Side-chain swaps in a minibinder designed against an actinomycete monooxygenase

The surface covered by the binder, on a monooxygenase from Actinomycetes, comprised a helical stretch, a loop and neighbouring strands. The helical part displayed a leucine among glutamates and arginines, while the strands offered small and nonpolar residues. The binder was a 69-residue miniprotein with two helices. All structures and effects described here were computed predictions, and none was checked by experiment.

Target sequence: MAEPETFRAVLHMEITPGTGQEFEETWRDIARTISEQPANLGQWLLRESGSEGSYYVMTDWADEASFREFELSAPHVENRKRLGRYRRAGSMATMRLIGRAGLEAA

Starting binder sequence: SKKREKLIKELEKLIKLFPVFLKQFEDLLKEMKENGELGKGLENFDFKVYMDNYDYFVKRFSKIFKELN

Structure prediction before any mutation:
């Protein structure tokens, strides 16, 4: 069971009021591009409970190098600009999945 | 050795990718200058993303060179 640890990028984004639907549609469009990357293991768009303008955008990758290569690709630079139109504030964290428990842990 | 060969292949990939990063970072700085945002680098989200990539490259190059020695 010597699987590489999943590399995870998480963006928190505060979105301009009234643009949530357009932001979500843009994310779905971009997700198709990211899904074409063999190293991408998953993508999630989360809306923070009780907030219409606070979102988390998560992506999982086979390794950090693959994430970094994708982040620098010309199509993804354009993706970042498209999402940025809606962003009033944000932050990014990168991390490794070092443990999992519950129904999916087996 | 297989370990040395793997490190050299990784180094070759970084050498090809780093100029792409530098060009994109230069383009971001130009856009920030044109948009009047250049003095706001620490608060600019896109700038922070590029600085995170810069830190990755510096750390990865340094580690590979240490392991090859």
């Amino acid at each position: 069971m010597a699987e590489p640890e999943t590399f995870r990028a998480v963006l928190h984004m505060e979105i301009t009021p009234g643009t949530g639907q357009e932001f979500e549609e843009t994310w779905r469009d971009i997700a198709r591009t990211i899904s074409e990357q063999p190293a991408n293991l998953g993508q999630w768009l989360l809306r923070e409970s009780g907030s219409e303008g606070s979102y988390y955008v998560m992506t999982d990758w086979a390794d950090e190098a693959s994430f970094r290569e994708f982040e620098l690709s010309a199509p993804h630079v354009e993706n970042r600009k498209r999402l940025g139109r809606y962003r009033r504030a944000g932050s990014m964290a990168t991390m490794r999945l070092i443990g999992r428990a519950g129904l999916e842990a087996a | 050795s297989k370990k040395r060969e793997k490190l050299i292949k990784e180094l070759e990939k970084l050498i090809k990718l780093f100029p792409v990063f530098l060009k994109q970072f230069e383009d971001l700085l130009k856009e920030m200058k044109e948009n009047g945002e250049l003095g706001k680098g620490l608060e600019n989200f896109d700038f922070k993303v590029y600085m995170d990539n810069y830190d990755y490259f510096v750390k990865r190059f340094s580690k590979i060179f240490k392991e090859l020695n």

At the outset, binder L17, F21 and Q24 in the first helix and F57 in the second gathered around target L72. Elsewhere on the second helix, binder F45 lay on the strands and Y56 against target E64 and R68. Each round was built on and compared with the template, meaning the best design up to that point.

Round 1 combined N35K and D52S. Binder N35, in the first helix, had no stable contact with the target, whereas D52, in the second, formed a salt bridge with target R68 and rested against M92. The pair was predicted to be beneficial, and both swaps entered the template. K35 stayed clear of the target, and S52 hydrogen-bonded to target R68. Binder F45 and V49 gained packing against target R80, and V49 also reached target E71. The smaller serine may have let the helix settle closer while still giving the arginine a polar partner, although neither swap was tested alone.

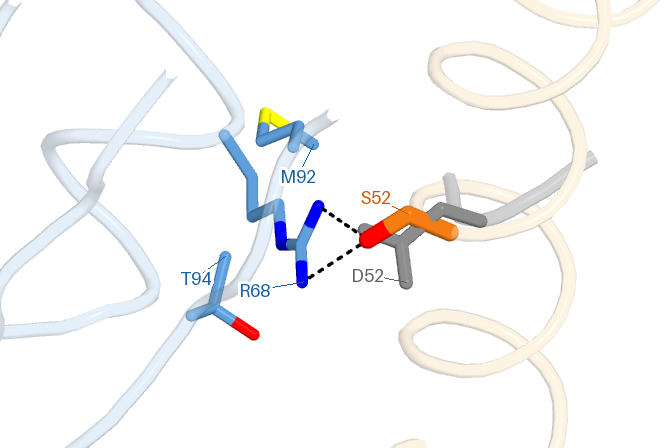
D52S near target R68, M92 and T94, with the old side chain in gray, the new one in orange and target residues in blue. In every panel, a dashed line is a polar contact in that particular model; the text counts only contacts that most of the models share.

Round 2 introduced K48R and Y50F in the second helix. Binder K48 had hydrogen-bonded to the backbone of target G90, and Y50 had touched target L72 and hydrogen-bonded to R80. Together the swaps were predicted to diminish binding, so the template was kept. R48 only grazed target G90 and S91, F50 only grazed target R80, and binder F45 and V49 lost their packing on that arginine. Phenylalanine lacks the hydroxyl of tyrosine, and arginine presents its donors differently from lysine, so either lost hydrogen bond could have mattered.

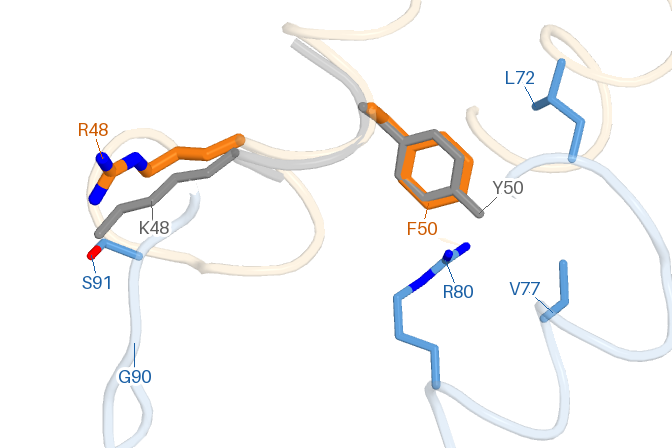
Y50F and K48R with target L72, V77, R80, G90 and S91.

Round 3 paired K48G with Y56R, replacing the lysine bonded to target G90 and the tyrosine lying against target E64 and R68. This variant was predicted to be strongly deleterious and was set aside. It could not be placed reliably on the target. Glycine tends to destabilize helices, and an arginine near target R68 might be repelled, but the two effects could not be separated.

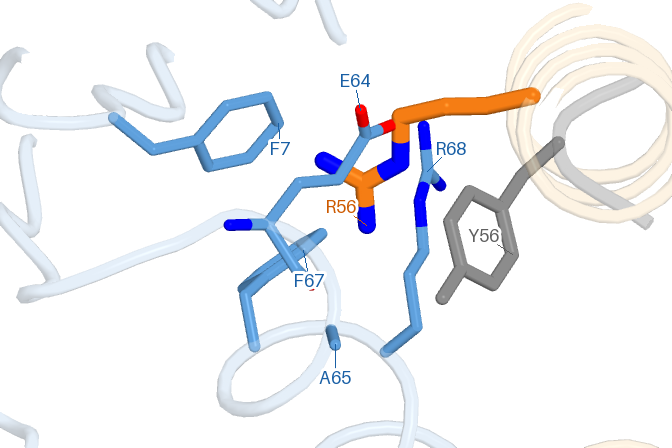
Y56R, overlaid on the earlier design's pose, with target F7, E64, A65, F67 and R68.

In round 4, F57I replaced a second-helix ring that rested on target L72. Binding was predicted to diminish sharply, and F57 stayed. I57 scarcely reached the leucine. Binder N53 exchanged its hydrogen bond with target E71 for one with R68, and binder V49 also lost target E71. New packing by binder Q24 and N53 did not compensate, suggesting that the site needed the reach and broad face of phenylalanine as well as its hydrophobicity.

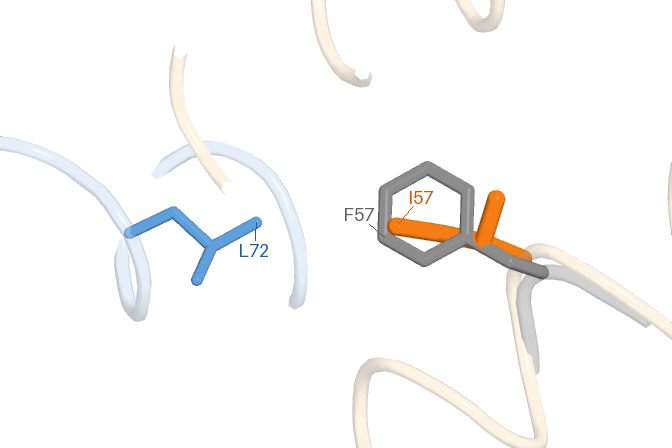
F57I beside target L72.

Round 5 tested K48S alone, at the lysine that bonded to the backbone of target G90. The swap was predicted to be deleterious and was not retained. S48 made only glancing contact with target S91 and M92, and the salt bridge between binder D46 and target R80 disappeared. Serine was probably too short to reach the backbone of the strand. This showed that position 48 mattered independently of the swaps that had accompanied it earlier.

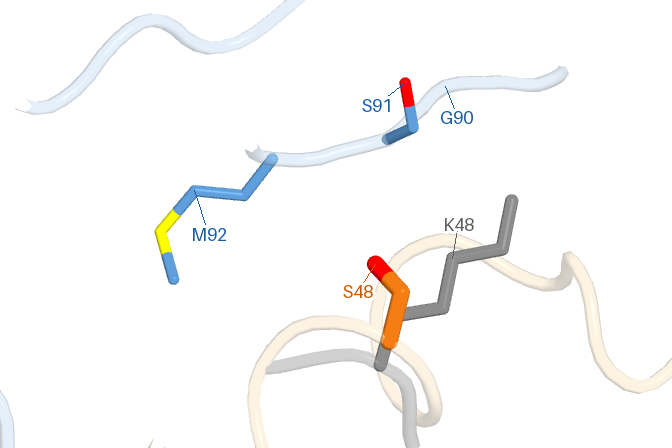
K48S with target G90, S91 and M92.

Round 6 made the swap Y56E, where the binder's tyrosine had lain along target E64 and R68. It was predicted to diminish binding greatly, leaving the template unchanged. No dependable bound arrangement emerged, so new contacts could not be assigned. Loss of the ring, which can cover the nonpolar stems of charged side chains, was a plausible cause and would also fit the variant containing Y56R.

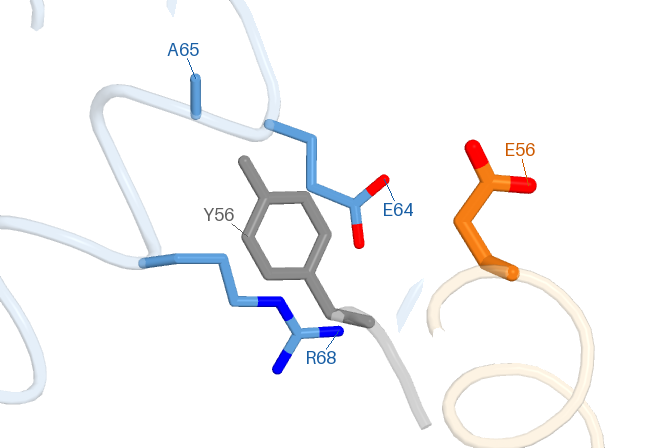
Y56E, overlaid on the earlier design's pose, with target E64, A65 and R68.

In round 7, F21M altered a first-helix residue packed against target L72. The predicted effect was strongly deleterious, and the variant was dropped. M21 still touched the leucine, as binder V20 now did, and binder K13 gained a salt bridge with target E69. However, binder F45 and D46 lost their contacts with target R80. A flexible methionine may have supported the overall fit less well than a rigid ring.

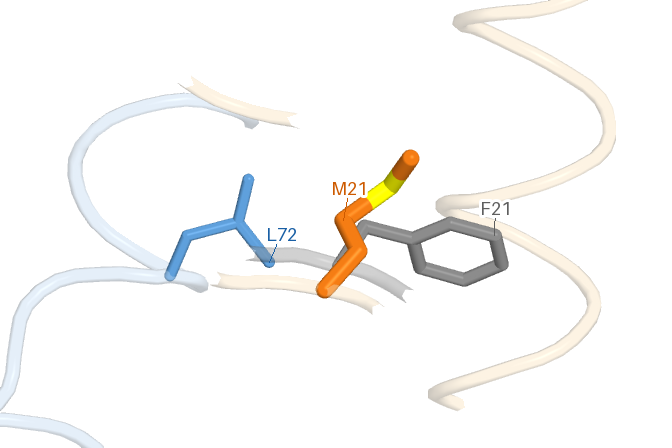
F21M beside target L72.

Round 8 applied F21G to the same ring over target L72. This too was predicted to diminish binding severely, and F21 remained. G21 had almost no contact with the leucine, and binder F45 and V49 came away from target R80. Glycine may have loosened the helix, but the methionine result pointed to the missing aromatic ring as the common cause.

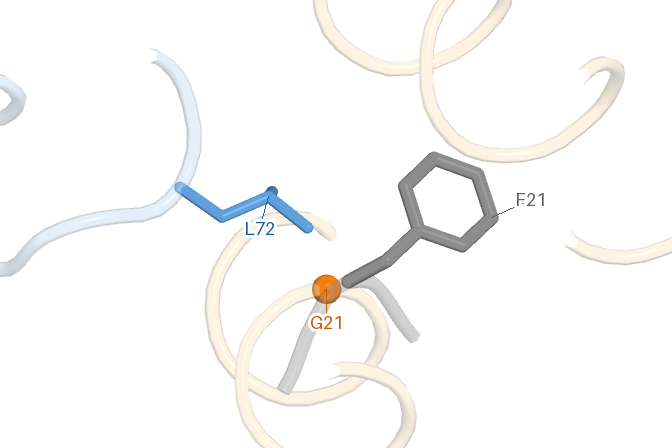
F21G beside target L72.

Round 9 introduced P19E at a first-helix position without persistent target contact. The swap was predicted to boost binding and was carried forward. E19 did not engage the target either, and the only gain was packing of binder N53 against target L72. Proline lacks the backbone hydrogen needed for regular helical bonding, so its removal plausibly steadied the segment carrying binder L17 and F21.

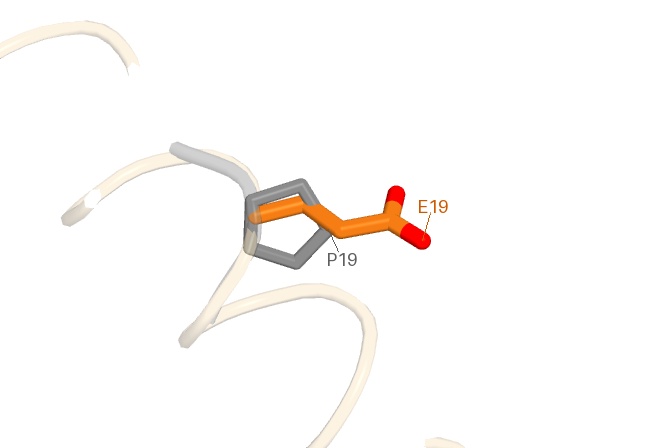
P19E, with no target residue near enough to be drawn.

Round 10 combined F45W and Y50W. Binder F45 had nestled among target L11, R80, R87, G90 and S91, while Y50 had touched target L72 and hydrogen-bonded to R80. The combination was predicted to be deleterious and was not adopted. W45 kept most of its neighbours, gaining target M13 and losing R80, but W50 had no lasting target contact. As with Y50F, the missing tyrosine hydrogen bond was a possible cause, though neither round isolated it.

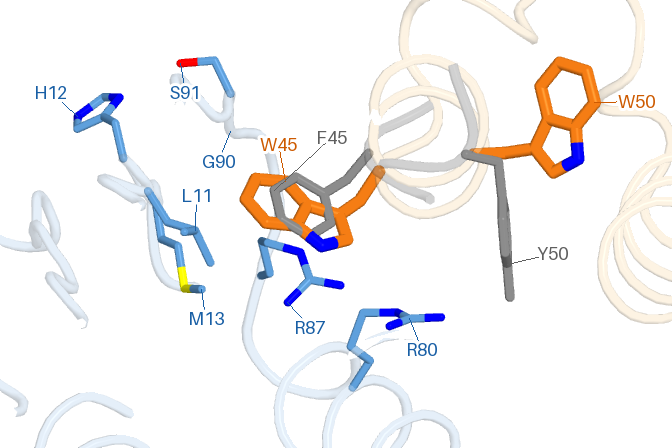
F45W and Y50W with target L11, H12, M13, R80, R87, G90 and S91.

In round 11, N53I replaced a second-helix asparagine that hydrogen-bonded to target E71 and touched L72. The change was predicted to be beneficial and joined the template. I53 packed against both of those target residues, and binder D46 gained a salt bridge with target R87, although binder F45, V49 and Y50 each gave up some packing. A compact nonpolar side chain apparently suited the edge of the leucine patch better than an amide, whose hydrogen bond had to compete with water.

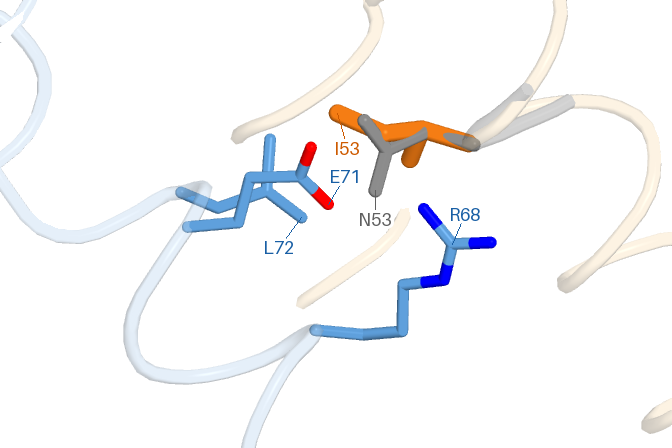
N53I with target R68, E71 and L72.

Round 12 brought together V20A in the first helix and R60N in the second. Binder V20 had lightly brushed target L72, as R60 had target A65. The pair was predicted to diminish binding, and neither swap was kept. Neither new residue held a contact with the target, although binder Q24 gained packing on target V77. Marginal contacts at the rim may therefore have contributed, but the share of each swap remained unknown.

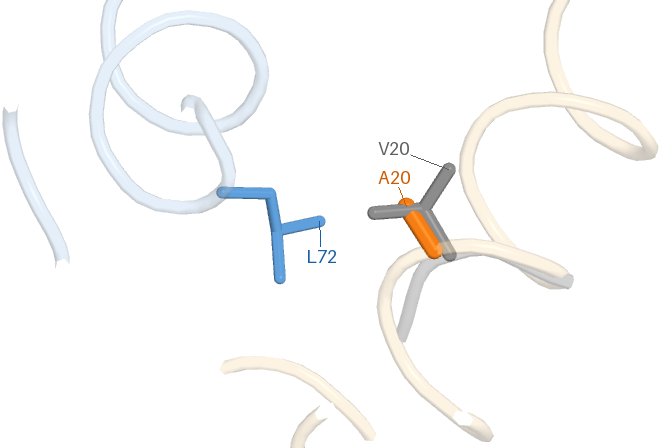
V20A beside target L72.

Round 13 tested L29I, at a first-helix site that did not steadily touch the target. It was predicted to be neutral, and the template stood. I29 likewise stayed out of the interface, where an exchange between similar hydrophobic residues was presumably easy to accommodate.

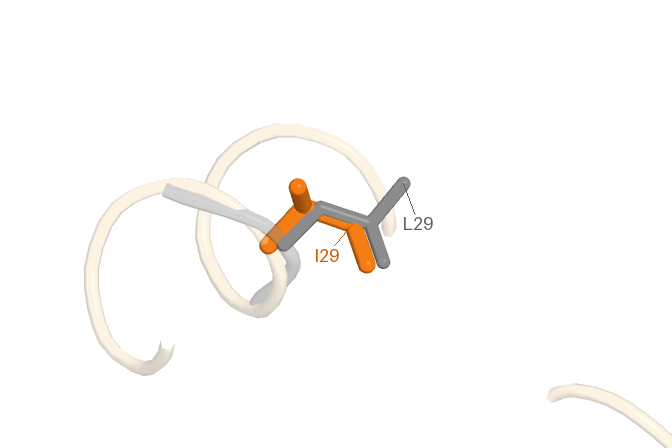
L29I, with no target residue close enough to appear.

In round 14, E43D and N69Q changed two binder loop residues, neither in regular contact with the target. Predicted binding was essentially unchanged, and the swaps were not taken forward. The replacements also made no stable contacts. Each preserved the charge or polarity of the original, which probably explained the tolerance.

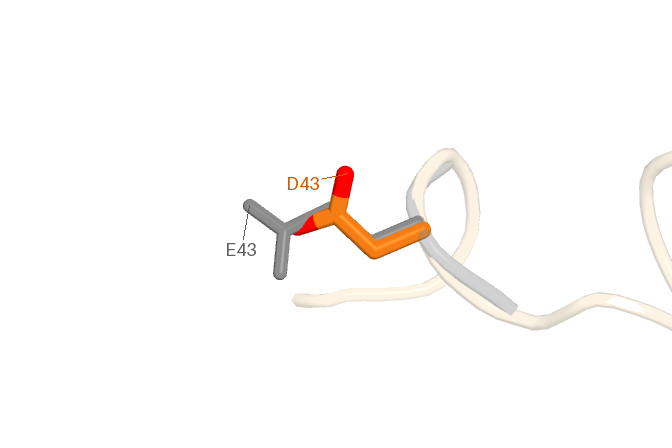
E43D, with no target residue within drawing range.

Round 15 made the swap I53W, where the binder's isoleucine lay against target E71 and L72. A strongly deleterious effect was predicted, so I53 was retained. W53 spread across target R68, E71, L72 and R80, but binder D46 and V49 lost target R80, and binder K48 lost its bond to target G90. The bulky indole seemed to gain its own contacts at the expense of its neighbours, implying a size limit on the nonpolar residue at this position.

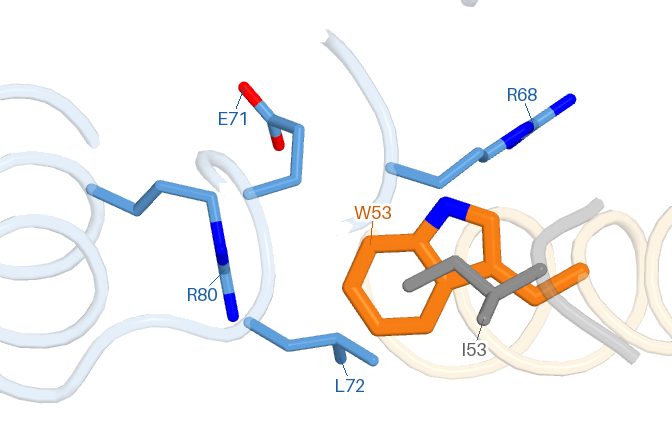
I53W with target R68, E71, L72 and R80.

Round 16 introduced L17H at a first-helix leucine that touched target E69 and L72. The swap was predicted to diminish binding and was discarded. H17 kept the contact with the glutamate but lost that with target L72, probably because a flat, more polar ring matched the aliphatic surface less well.

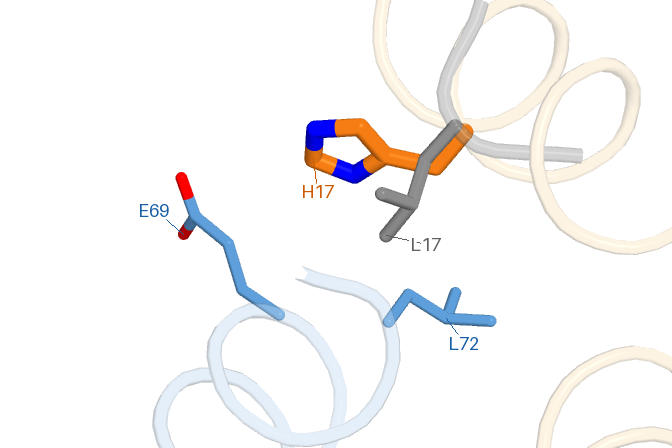
L17H with target E69 and L72.

In round 17, L17F replaced the same leucine against target E69 and L72. It was also predicted to be deleterious, and L17 stayed. Like histidine, F17 packed only against target E69. Since phenylalanine is hydrophobic, the two results together suggested that the branched shape of leucine mattered beyond its lack of polarity.

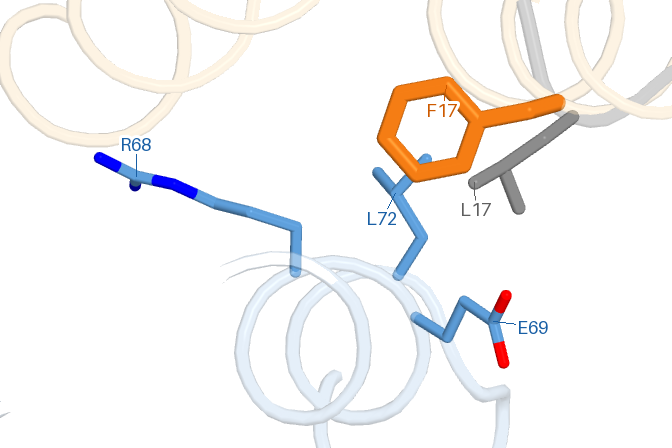
L17F with target R68, E69 and L72.

Round 18 applied Y56E to the updated template, in which the tyrosine contacted target E64, A65 and R68. Binding was again predicted to diminish greatly, and Y56 was kept. E56 still touched target E64 and R68, but its negative charge lay close to that of E64. Binder L17, D46 and K48 lost their respective contacts with target L72, R80 and G90. Charge repulsion probably compounded the loss of aromatic packing.

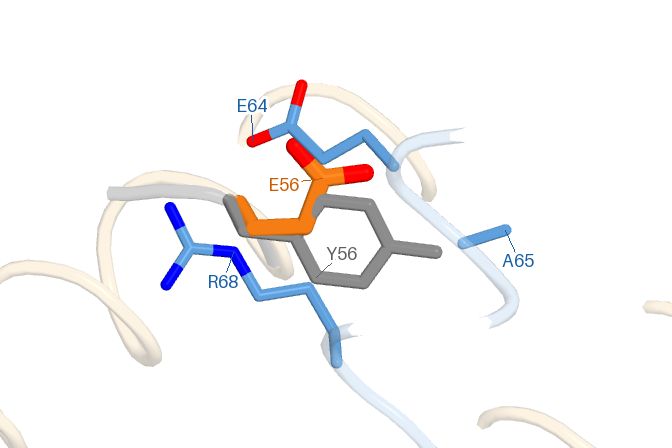
Y56E with target E64, A65 and R68.

The best design overall carried P19E, N35K, D52S and N53I. It was predicted to bind far better than the starting design, and its interface was modelled with confidence.

Final binder sequence: SKKREKLIKELEKLIKLFEVFLKQFEDLLKEMKEKGELGKGLENFDFKVYMSIYDYFVKRFSKIFKELN

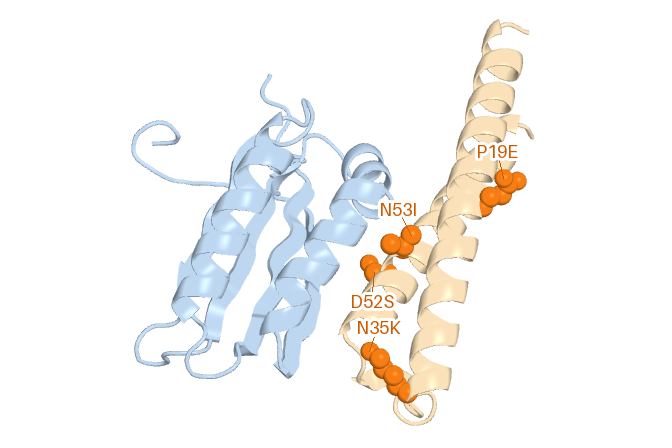
The whole final complex, with the target in pale blue, the binder in pale orange and side chains that differ from the start as orange spheres.

Taken together, the predictions favored a closely fitted nonpolar cluster around target L72, with leucine at binder position 17, phenylalanines at 21 and 57, and a medium-sized residue such as isoleucine at 53. They also favored tyrosine at binder position 56, over target E64, A65 and R68, and lysine at 48, reaching the backbone of target G90. Binder F45 covered the strands. Polar links completed the modelled interface, though none was tested alone: binder K13 to target E69, Q24 to the backbone of target L72, D46 to target R80 and R87, Y50 to target R80, and S52 to target R68. The predictions argued against proline at binder position 19, rings at 17, tryptophan at 53, a charged replacement at 56 and removal of the aromatic side chains at 21 or 57.